This site on an XRE family transcriptional regulator from an unclassified Mesorhizobium poses a problem of mixed chemistry. Its largely helical surface sets valines, an isoleucine, a leucine and a tyrosine among aspartates and arginines, so a binder has to cover nonpolar patches without stranding the charges beside them. Nothing here has been assayed: the structures and all effects on binding are a model's predictions.

Target sequence: MNRKPDLNDLEGDIGQMATLLDLLVDRLVDSPEYTDTSSVALGQSVSLSIVLRDMAERMRVTMATVHQAWLDERRAPH

Starting binder, a 125-residue nanobody: EVQLVESGGGLVQPGGSLRLSCAASGVNLNNNMVGWFRQAPGKGREFVATHLSYRTTDRTNYADSVKGRFTISRDNAGNSVYLQMNSLRAEDTAVYYCLFRPLGLAGLTGNYQYWGQGTQVTVSS

The predicted pose of the binder on its target:
Amino acid sequence: MNRKPDLNDLEGDIGQMATLLDLLVDRLVDSPEYTDTSSVALGQSVSLSIVLRDMAERMRVTMATVHQAWLDERRAPH
Amino acid sequence: EVQLVESGGGLVQPGGSLRLSCAASGVNLNNNMVGWFRQAPGKGREFVATHLSYRTTDRTNYADSVKGRFTISRDNAGNSVYLQMNSLRAEDTAVYYCLFRPLGLAGLTGNYQYWGQGTQVTVSS
């Protein structure tokens, strides 16, 4: 089976990445080492994960916007 | 400049209550972790309570020794953090410090965390 990727596949992949980063953030902030401030590296990893998650969410919104605009151009009246 | 100023400490009898306040300036308390730590004479600084809040994530943690007696809260509009301490015991005697830990980009490009000057709580007969 040899199906070409399309914009729906890309949009799906971006959505999955955003969801996985949400999960990663949740797991890191629940760790005892973060709460008791005993690990600076874990604290920095939490901040990095939040930045990455926010970036992925912006990509999701941007992708949805661009994809809809592309569809609207192709639906021009004939 | 970030400043955290604790208040509300004092002398109280065992079984009494106190409410600590932490006023923050130079920082927005939205989307961060705030908390309370304490240090008794001759001991290291000890975790008491934290509240992490960002977007849809909300996490509150307490040290086992204070669960059910202490409650952390915050007022983001008033840029303040609180610790309600009930059923106080002699072993709660310590200097209490407010903690602010920025999250996201602020947590990567600035100081990892900030502390207040502390407020003394003394529980004595």
């Amino acid at each position: 089976m040899n199906r070409k990727p399309d914009l729906n596949d890309l949009e799906g992949d971006i959505g999955q990445m955003a969801t996985l980063l949400d999960l990663l953030v949740d797991r890191l902030v629940d760790s005892p080492e973060y709460t008791d401030t005993s690990s600076v590296a874990l604290g920095q990893s939490v901040s990095l994960s939040i930045v990455l998650r926010d970036m992925a969410e912006r990509m999701r919104v941007t992708m949805a916007t661009v994809h809809q605009a592309w569809l609207d151009e192709r639906r021009a009246p004939h | 400049e970030v400043q955290l100023v604790e208040s509300g400490g004092g002398l109280v009898q065992p079984g009494g209550s106190l409410r600590l306040s932490c006023a923050a300036s130079g920082v927005n308390l939205n989307n961060n972790m705030v908390g309370w730590f304490r240090q008794a004479p001759g001991k290291g600084r000890e975790f008491v309570a934290t509240h992490l809040s960002y977007r849809t994530t909300d996490r509150t943690n307490y040290a086992d020794s204070v669960k059910g007696r202490f409650t952390i809260s915050r007022d983001n509009a008033g840029n303040s953090v609180y610790l309600q301490m009930n059923s106080l015991r002699a072993e709660d005697t310590a200097v209490y410090y407010c903690l602010f830990r920025p999250l996201g980009l602020a947590g990567l490009t600035g100081n990892y965390q900030y502390w207040g000057q502390g407020t003394q709580v003394t529980v004595s007969s």

Numbering runs sequentially along each chain, rather than by an antibody scheme. All substitutions are in the binder, and each trial is compared with the reference, the best design up to that point.

## Trial 1: Y54F and R59S

These CDR2 substitutions are predicted to impair binding. The binder's Tyr54 lies against target Ile50 and Arg53, while its Arg59 forms salt bridges with target Asp26 and Asp30. Serine cannot replace that charge, and phenylalanine lacks the hydroxyl. The variant has no reliable placement, so either loss could be responsible.

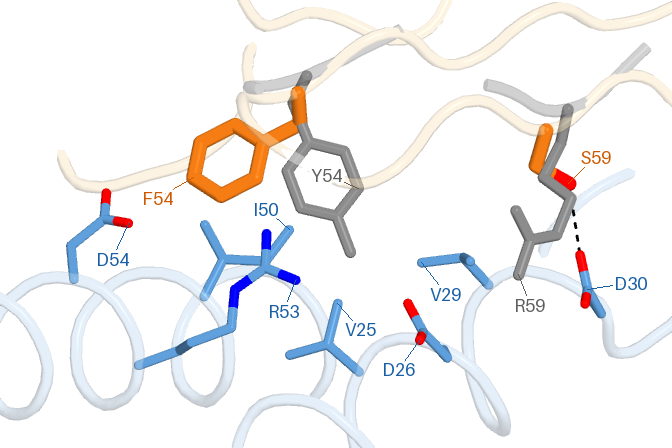
Y54F and R59S near target Asp26, Asp30, Ile50 and Arg53, with old side chains gray, new ones orange and target residues blue. Here and below, any dashes link polar atoms that lie close in one sampled model; the discussion ignores those that don't recur across predictions.

## Trial 2: L99S and G104Y

With this CDR3 pair, predicted affinity decreases. The binder's Leu99 makes no steady target contact, and its Gly104 only grazes target Ser47, Ile50 and Val51. No convincing complex emerges. Serine might weaken the loop's support, or tyrosine might crowd the helix, but the contacts cannot distinguish these possibilities.

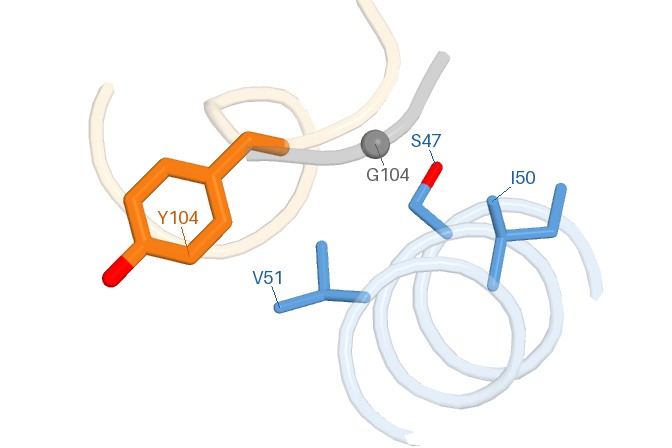
G104Y beside target Ser47, Ile50 and Val51.

## Trial 3: R59K and Y112W

Together these are predicted to improve binding, and both enter the reference. In CDR2, Lys59 keeps the salt bridge to target Asp30, though not to Asp26. In CDR3, Trp112 retains the tyrosine's contacts with target Val40 and Gly43 and extends to Thr37 and Ser39. The binder's Gln113 and Trp115 also meet Thr37, while its Asn61 leaves target Thr35. Broader coverage is a plausible explanation, although neither substitution is tested alone.

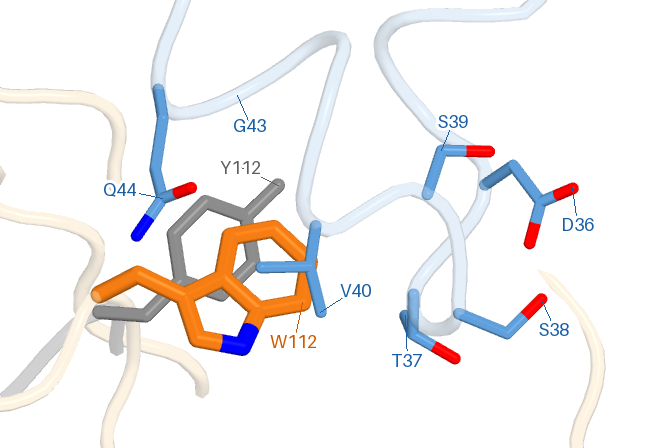
Y112W among target Thr37, Ser39, Val40 and Gly43.

## Trial 4: T57K and P102N

This pair is predicted to be harmless, with no clear gain, and is not kept. In CDR2, Thr57 merely brushes target Asp26, whereas lysine forms a salt bridge to it and touches Val29. CDR3 position 102 stays marginal to target Ser47 with either residue. The new ion pair may do little more than repay the cost of shedding water.

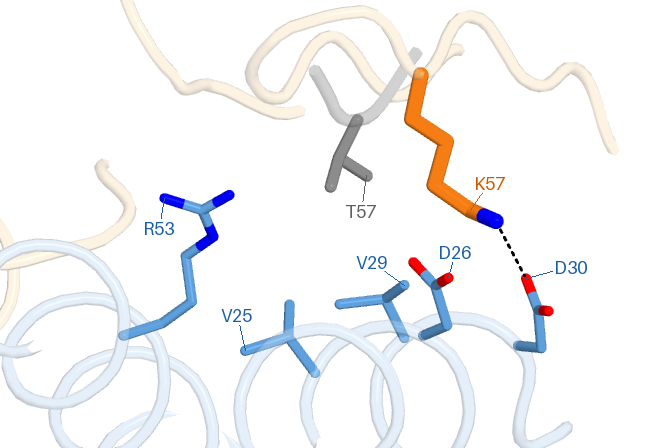
T57K near target Asp26 and Val29.

## Trial 5: L52F and P102S

Predicted affinity increases, and this variant becomes the reference. Leu52 in CDR2 rests only against target Val29, but phenylalanine spans Val25, Val29, Tyr34 and Val46, a nonpolar patch well suited to an aromatic ring. Ser102, like the proline, hardly reaches target Ser47. The binder's Arg55 also switches its salt bridge from target Asp54 to Asp22. The contacts point toward Phe52, though the gain belongs to the pair.

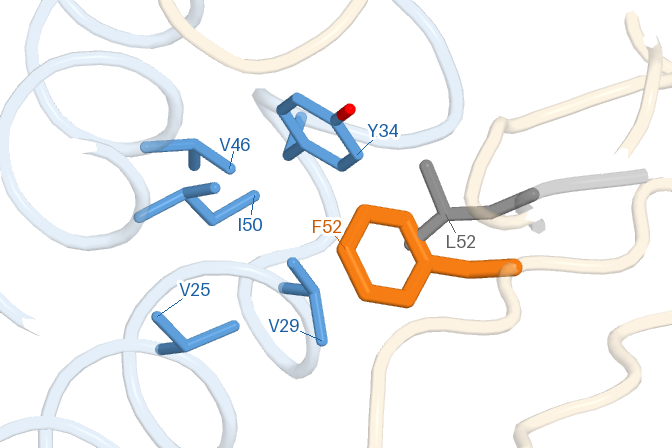
L52F against target Val25, Val29, Tyr34 and Val46.

## Trial 6: F52Y

This single substitution is predicted to be very harmful. Of the target patch covered by Phe52, tyrosine holds only Val29, and the binder's Arg55 swings from target Asp22 back to Asp54. The added hydroxyl probably fits poorly among the valines, where burying it would be costly.

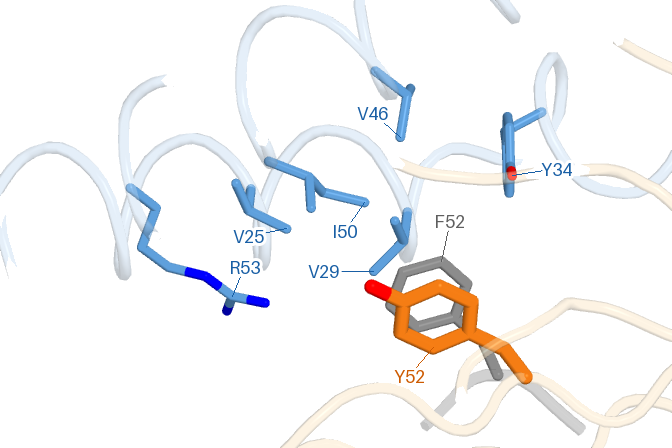
F52Y amid target Val25, Val29, Tyr34 and Val46.

## Trial 7: F52M

Methionine here is predicted to impair binding severely. The ring that bridges the target's valines and Tyr34 is gone, and the binder cannot be placed with confidence. Methionine is nonpolar but slender and flexible, which suggests that this patch needs shape as well as hydrophobicity.

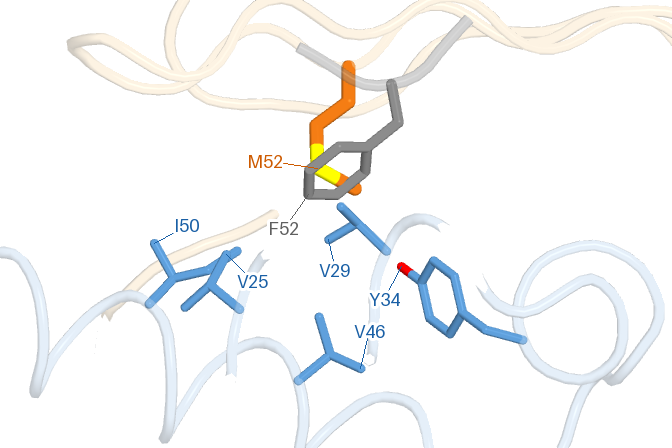
F52M facing target Val25, Val29, Tyr34 and Val46.

## Trial 8: F52L and L105V

Predicted affinity decreases sharply. Leu52 again reaches only target Val29, and the binder's Arg55 again trades target Asp22 for Asp54. CDR3 position 105 just skims target Val51 before and after. Valine could contribute, but the preceding trials make loss of the phenylalanine the likelier cause.

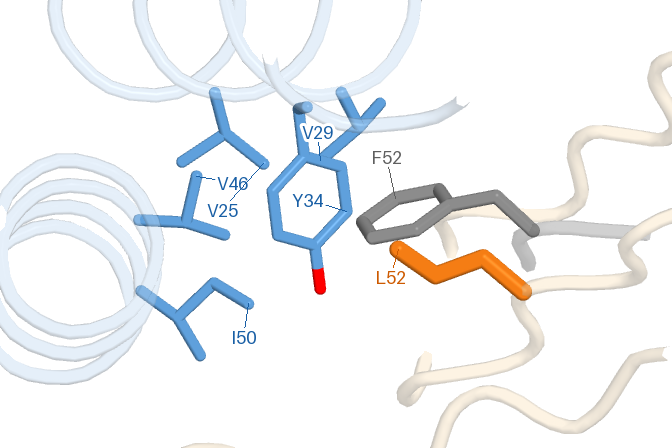
F52L near target Val25, Val29, Tyr34 and Val46.

## Trial 9: L108R

This CDR3 substitution is predicted to be strongly harmful. The binder's Leu108 nestles against target Gln44, Ser47 and Leu48, and with arginine no dependable binding arrangement is found. A long, charged side chain presumably suits this uncharged stretch of helix poorly, having no acidic partner among those residues.

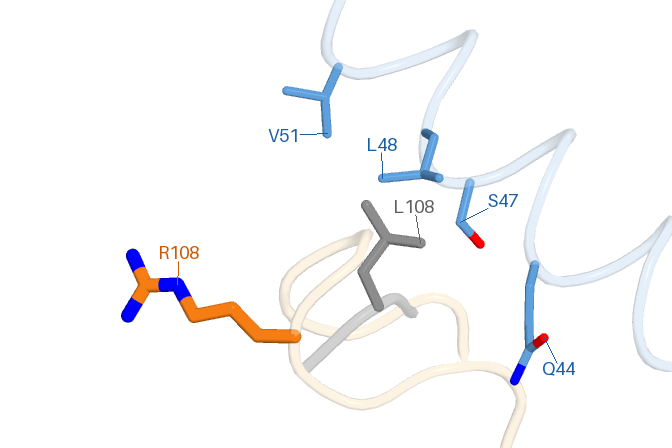
L108R beside target Gln44, Ser47 and Leu48.

## Trial 10: T50Q and G104L

The combination is predicted to impair binding greatly. Thr50 in CDR2 lightly touches target Thr35, and the backbone of the binder's Gly104 now hydrogen-bonds to target Ser47. Both replacements add bulk, and the variant's position is uncertain. Crowding is possible at either site.

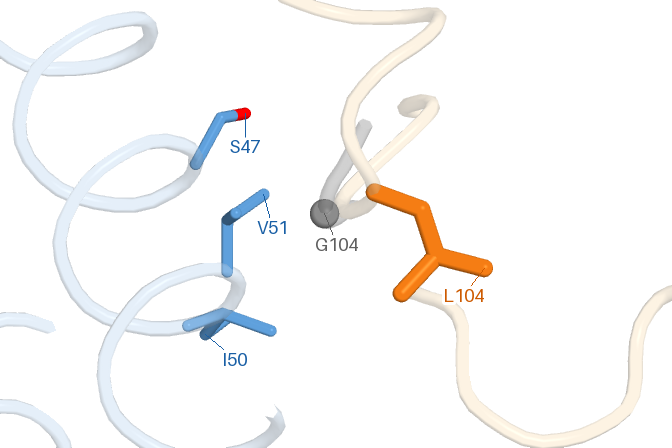
G104L next to target Ser47, Ile50 and Val51.

## Trial 11: R101Y

Predicted affinity decreases steeply with this change. Arg101 in CDR3 hydrogen-bonds to the backbone of target Tyr34 and Thr37, while the tyrosine variant yields no trustworthy complex. Arginine's flexible reach and multiple donors suit backbone carbonyls, and a rigid ring with one hydroxyl probably cannot stand in.

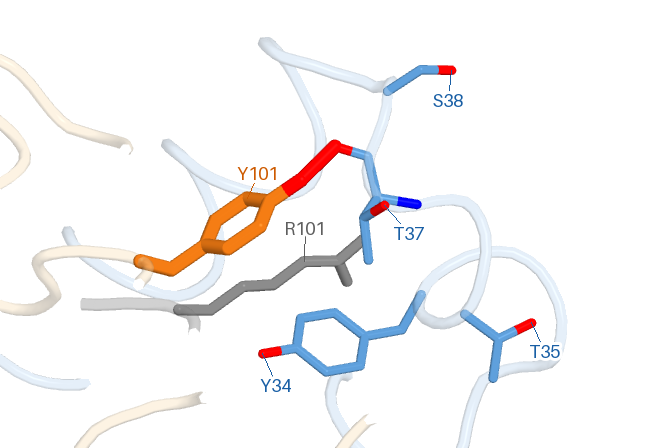
R101Y near target Tyr34, Thr35 and Thr37.

## Trial 12: G104K

Lysine is predicted to be harmless, leaving the reference unchanged. Binder position 104 gives up its backbone hydrogen bond to target Ser47 and only grazes Val51. Elsewhere, the binder's Thr57 gains a hydrogen bond to target Asp26, while its Arg101 loses the one to Thr37. Glycine is therefore not required, and bulk alone is a doubtful explanation for the earlier losses involving this position.

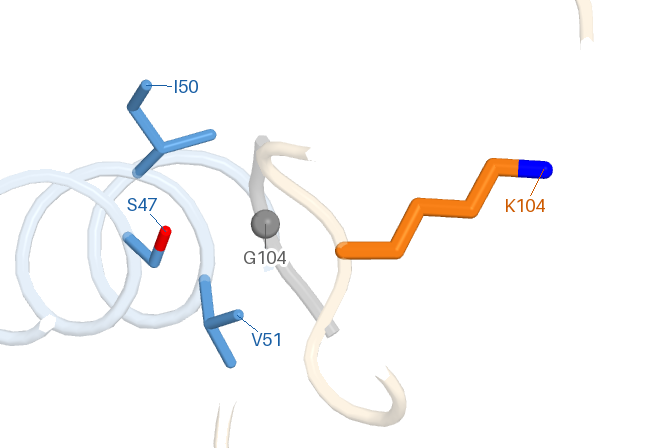
G104K alongside target Ser47, Ile50 and Val51.

## Trial 13: T57I and G107P

Predicted affinity is essentially unchanged, and neither substitution is retained. The binder's Ile57 turns threonine's glancing contacts into packing against target Asp22, Val25 and Asp26, and Pro107 in CDR3 settles closer to target Ser47 than glycine does. However, the binder's Leu108 leaves Ser47, and its Arg101 loses the hydrogen bond to target Thr37. The gains and losses may cancel.

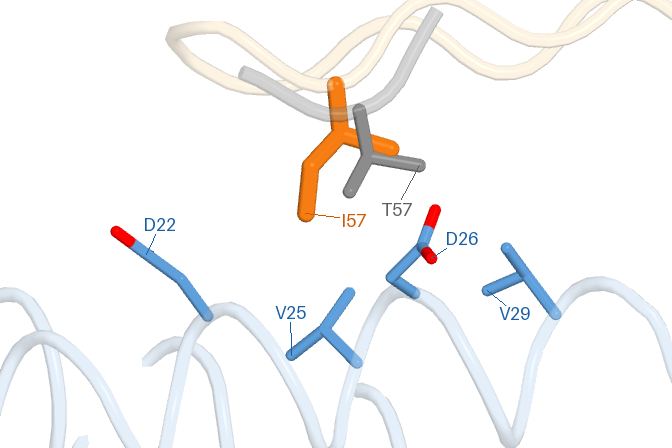
T57I near target Asp22, Val25, Asp26 and Val29.

## Trial 14: K59I and G104Y

These substitutions are predicted to be very harmful. In this reference the binder's Lys59 pairs with both target Asp26 and Asp30, which isoleucine cannot do, and its Gly104 bonds to target Ser47. The variant has no well-defined placement. Charge loss is a reasonable suspect, as in trial 1, but G104Y also appears in the unfavorable pair of trial 2.

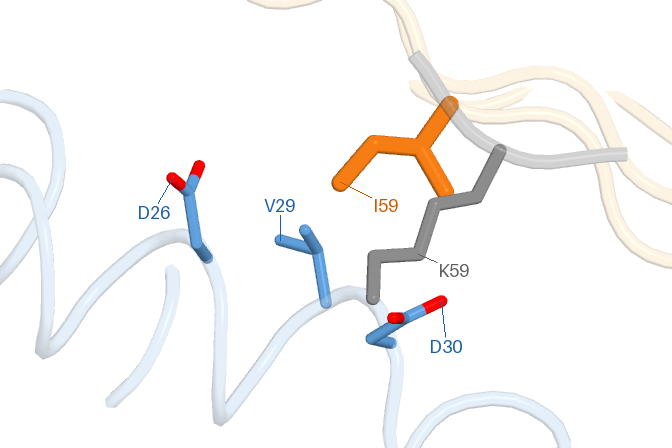
K59I by target Asp26, Val29 and Asp30.

## Trial 15: F52Y and Y54F

Exchanging these aromatics is predicted to impair binding markedly. The binder's Phe52 covers the target's valine patch, while its Tyr54 touches target Ile50 and hydrogen-bonds to Asp54. The exchange adds a hydroxyl at the nonpolar site and removes one at the polar site, and no credible complex results. F52Y is already damaging alone, so the effect of Y54F remains unknown.

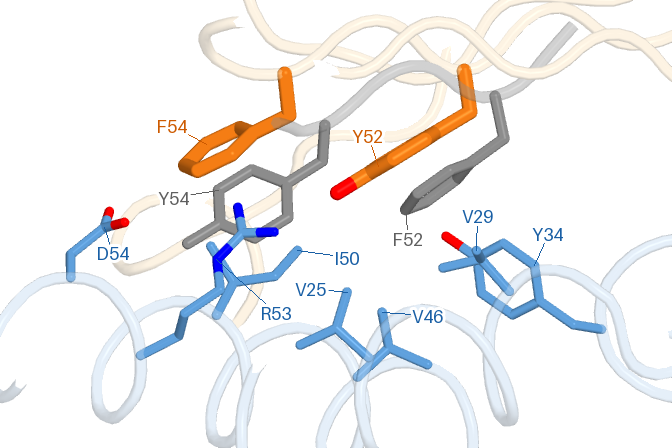
F52Y and Y54F among target Val25, Val29, Tyr34, Val46, Ile50 and Asp54.

## Trial 16: Y54M and G104A

Predicted affinity decreases substantially. Methionine at binder position 54 can offer nonpolar surface to target Ile50, but not tyrosine's hydrogen bond to Asp54. Alanine may disturb the binder's backbone near target Ser47, and the variant cannot be docked reliably. Since position 104 tolerates lysine, suspicion leans toward Y54M.

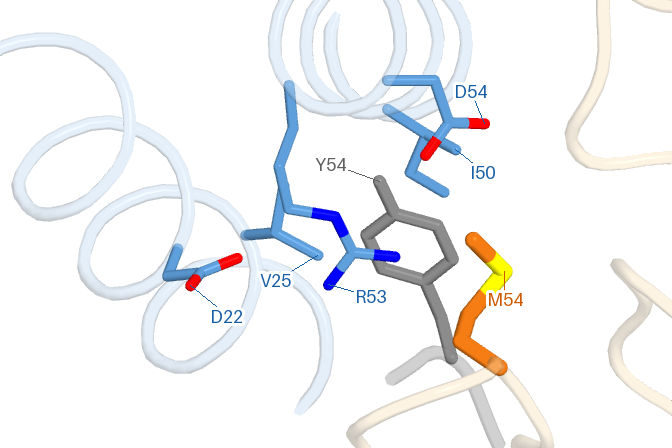
Y54M near target Ile50, Arg53 and Asp54.

## Trial 17: Y54N and G107D

This pair is predicted to be highly harmful. The binder's Asn54 can donate hydrogen bonds but lacks the tyrosine's reach toward target Asp54 and its ring against Ile50. Asp107 puts a charge where glycine brushes target Ser47. With the resulting complex uncertain, the two effects cannot be separated.

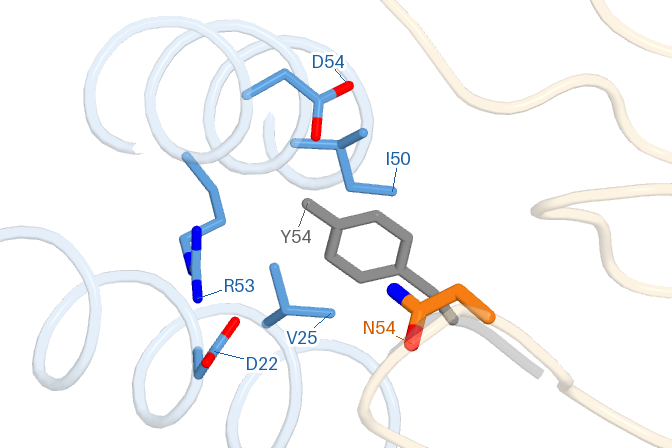
Y54N near target Ile50, Arg53 and Asp54, with the variant laid onto the earlier design's pose.

## Trial 18: L103S

This CDR3 substitution is predicted to be helpful and is carried forward. Leu103 lies against target Ile50, whereas serine only skirts Ile50 and Ser47. The binder's framework Phe37 gains contact with target Asp36, its Thr57 hydrogen-bonds to target Asp26, and its Arg101 leans on target Tyr34. Hydrogen bonds from binder Arg101 to target Thr37 and from binder Gly104 to target Ser47 disappear. A smaller residue may let the loop settle, but the contacts do not clearly explain the gain.

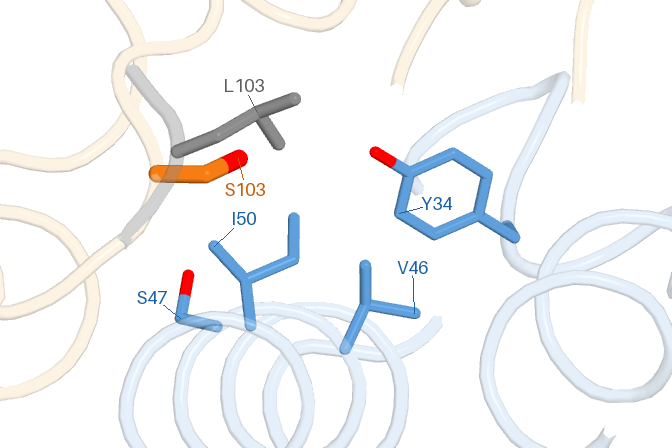
L103S beside target Ser47 and Ile50.

## What this target wants

The best design carries L52F, R59K, P102S, L103S and Y112W. It is predicted to bind far better than the start, with moderate confidence in the modelled interface.

Final sequence: EVQLVESGGGLVQPGGSLRLSCAASGVNLNNNMVGWFRQAPGKGREFVATHFSYRTTDKTNYADSVKGRFTISRDNAGNSVYLQMNSLRAEDTAVYYCLFRSSGLAGLTGNWQYWGQGTQVTVSS

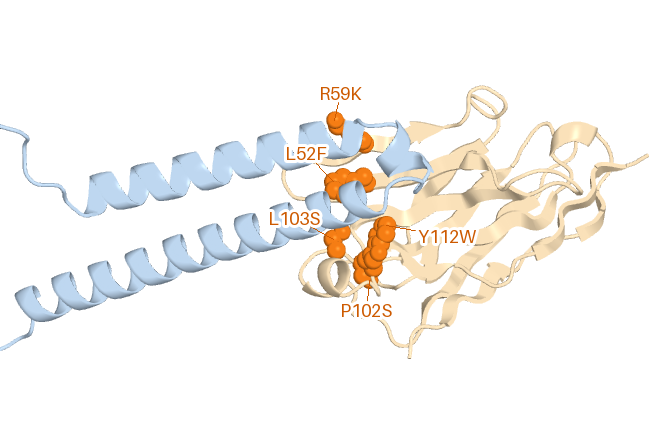
The whole final complex, with the target pale blue, the binder pale orange and side chains that differ from the start as orange spheres.

The predictions most clearly favor phenylalanine at binder position 52, covering target Val25, Val29, Tyr34 and Val46. They also favor arginine at binder position 101 for the backbone of target Tyr34, nonpolar leucine at 108 against target Ser47 and Leu48, and small, polar serine at 103.

Evidence from paired substitutions is less direct. It supports a positive charge at binder position 59 for target Asp26 and Asp30, tyrosine at 54 to span target Ile50 and Asp54, and tryptophan at 112 over target Gly43. The binder's Arg55 pairs with target Asp22 in the final model but is never varied.

The predictions argue against a hydroxyl or a nonaromatic side chain at binder position 52, arginine at 108 and tyrosine at 101. Variants that add contacts at 57 and 107 bring no clear predicted benefit, so extra contact alone is a poor guide on this surface.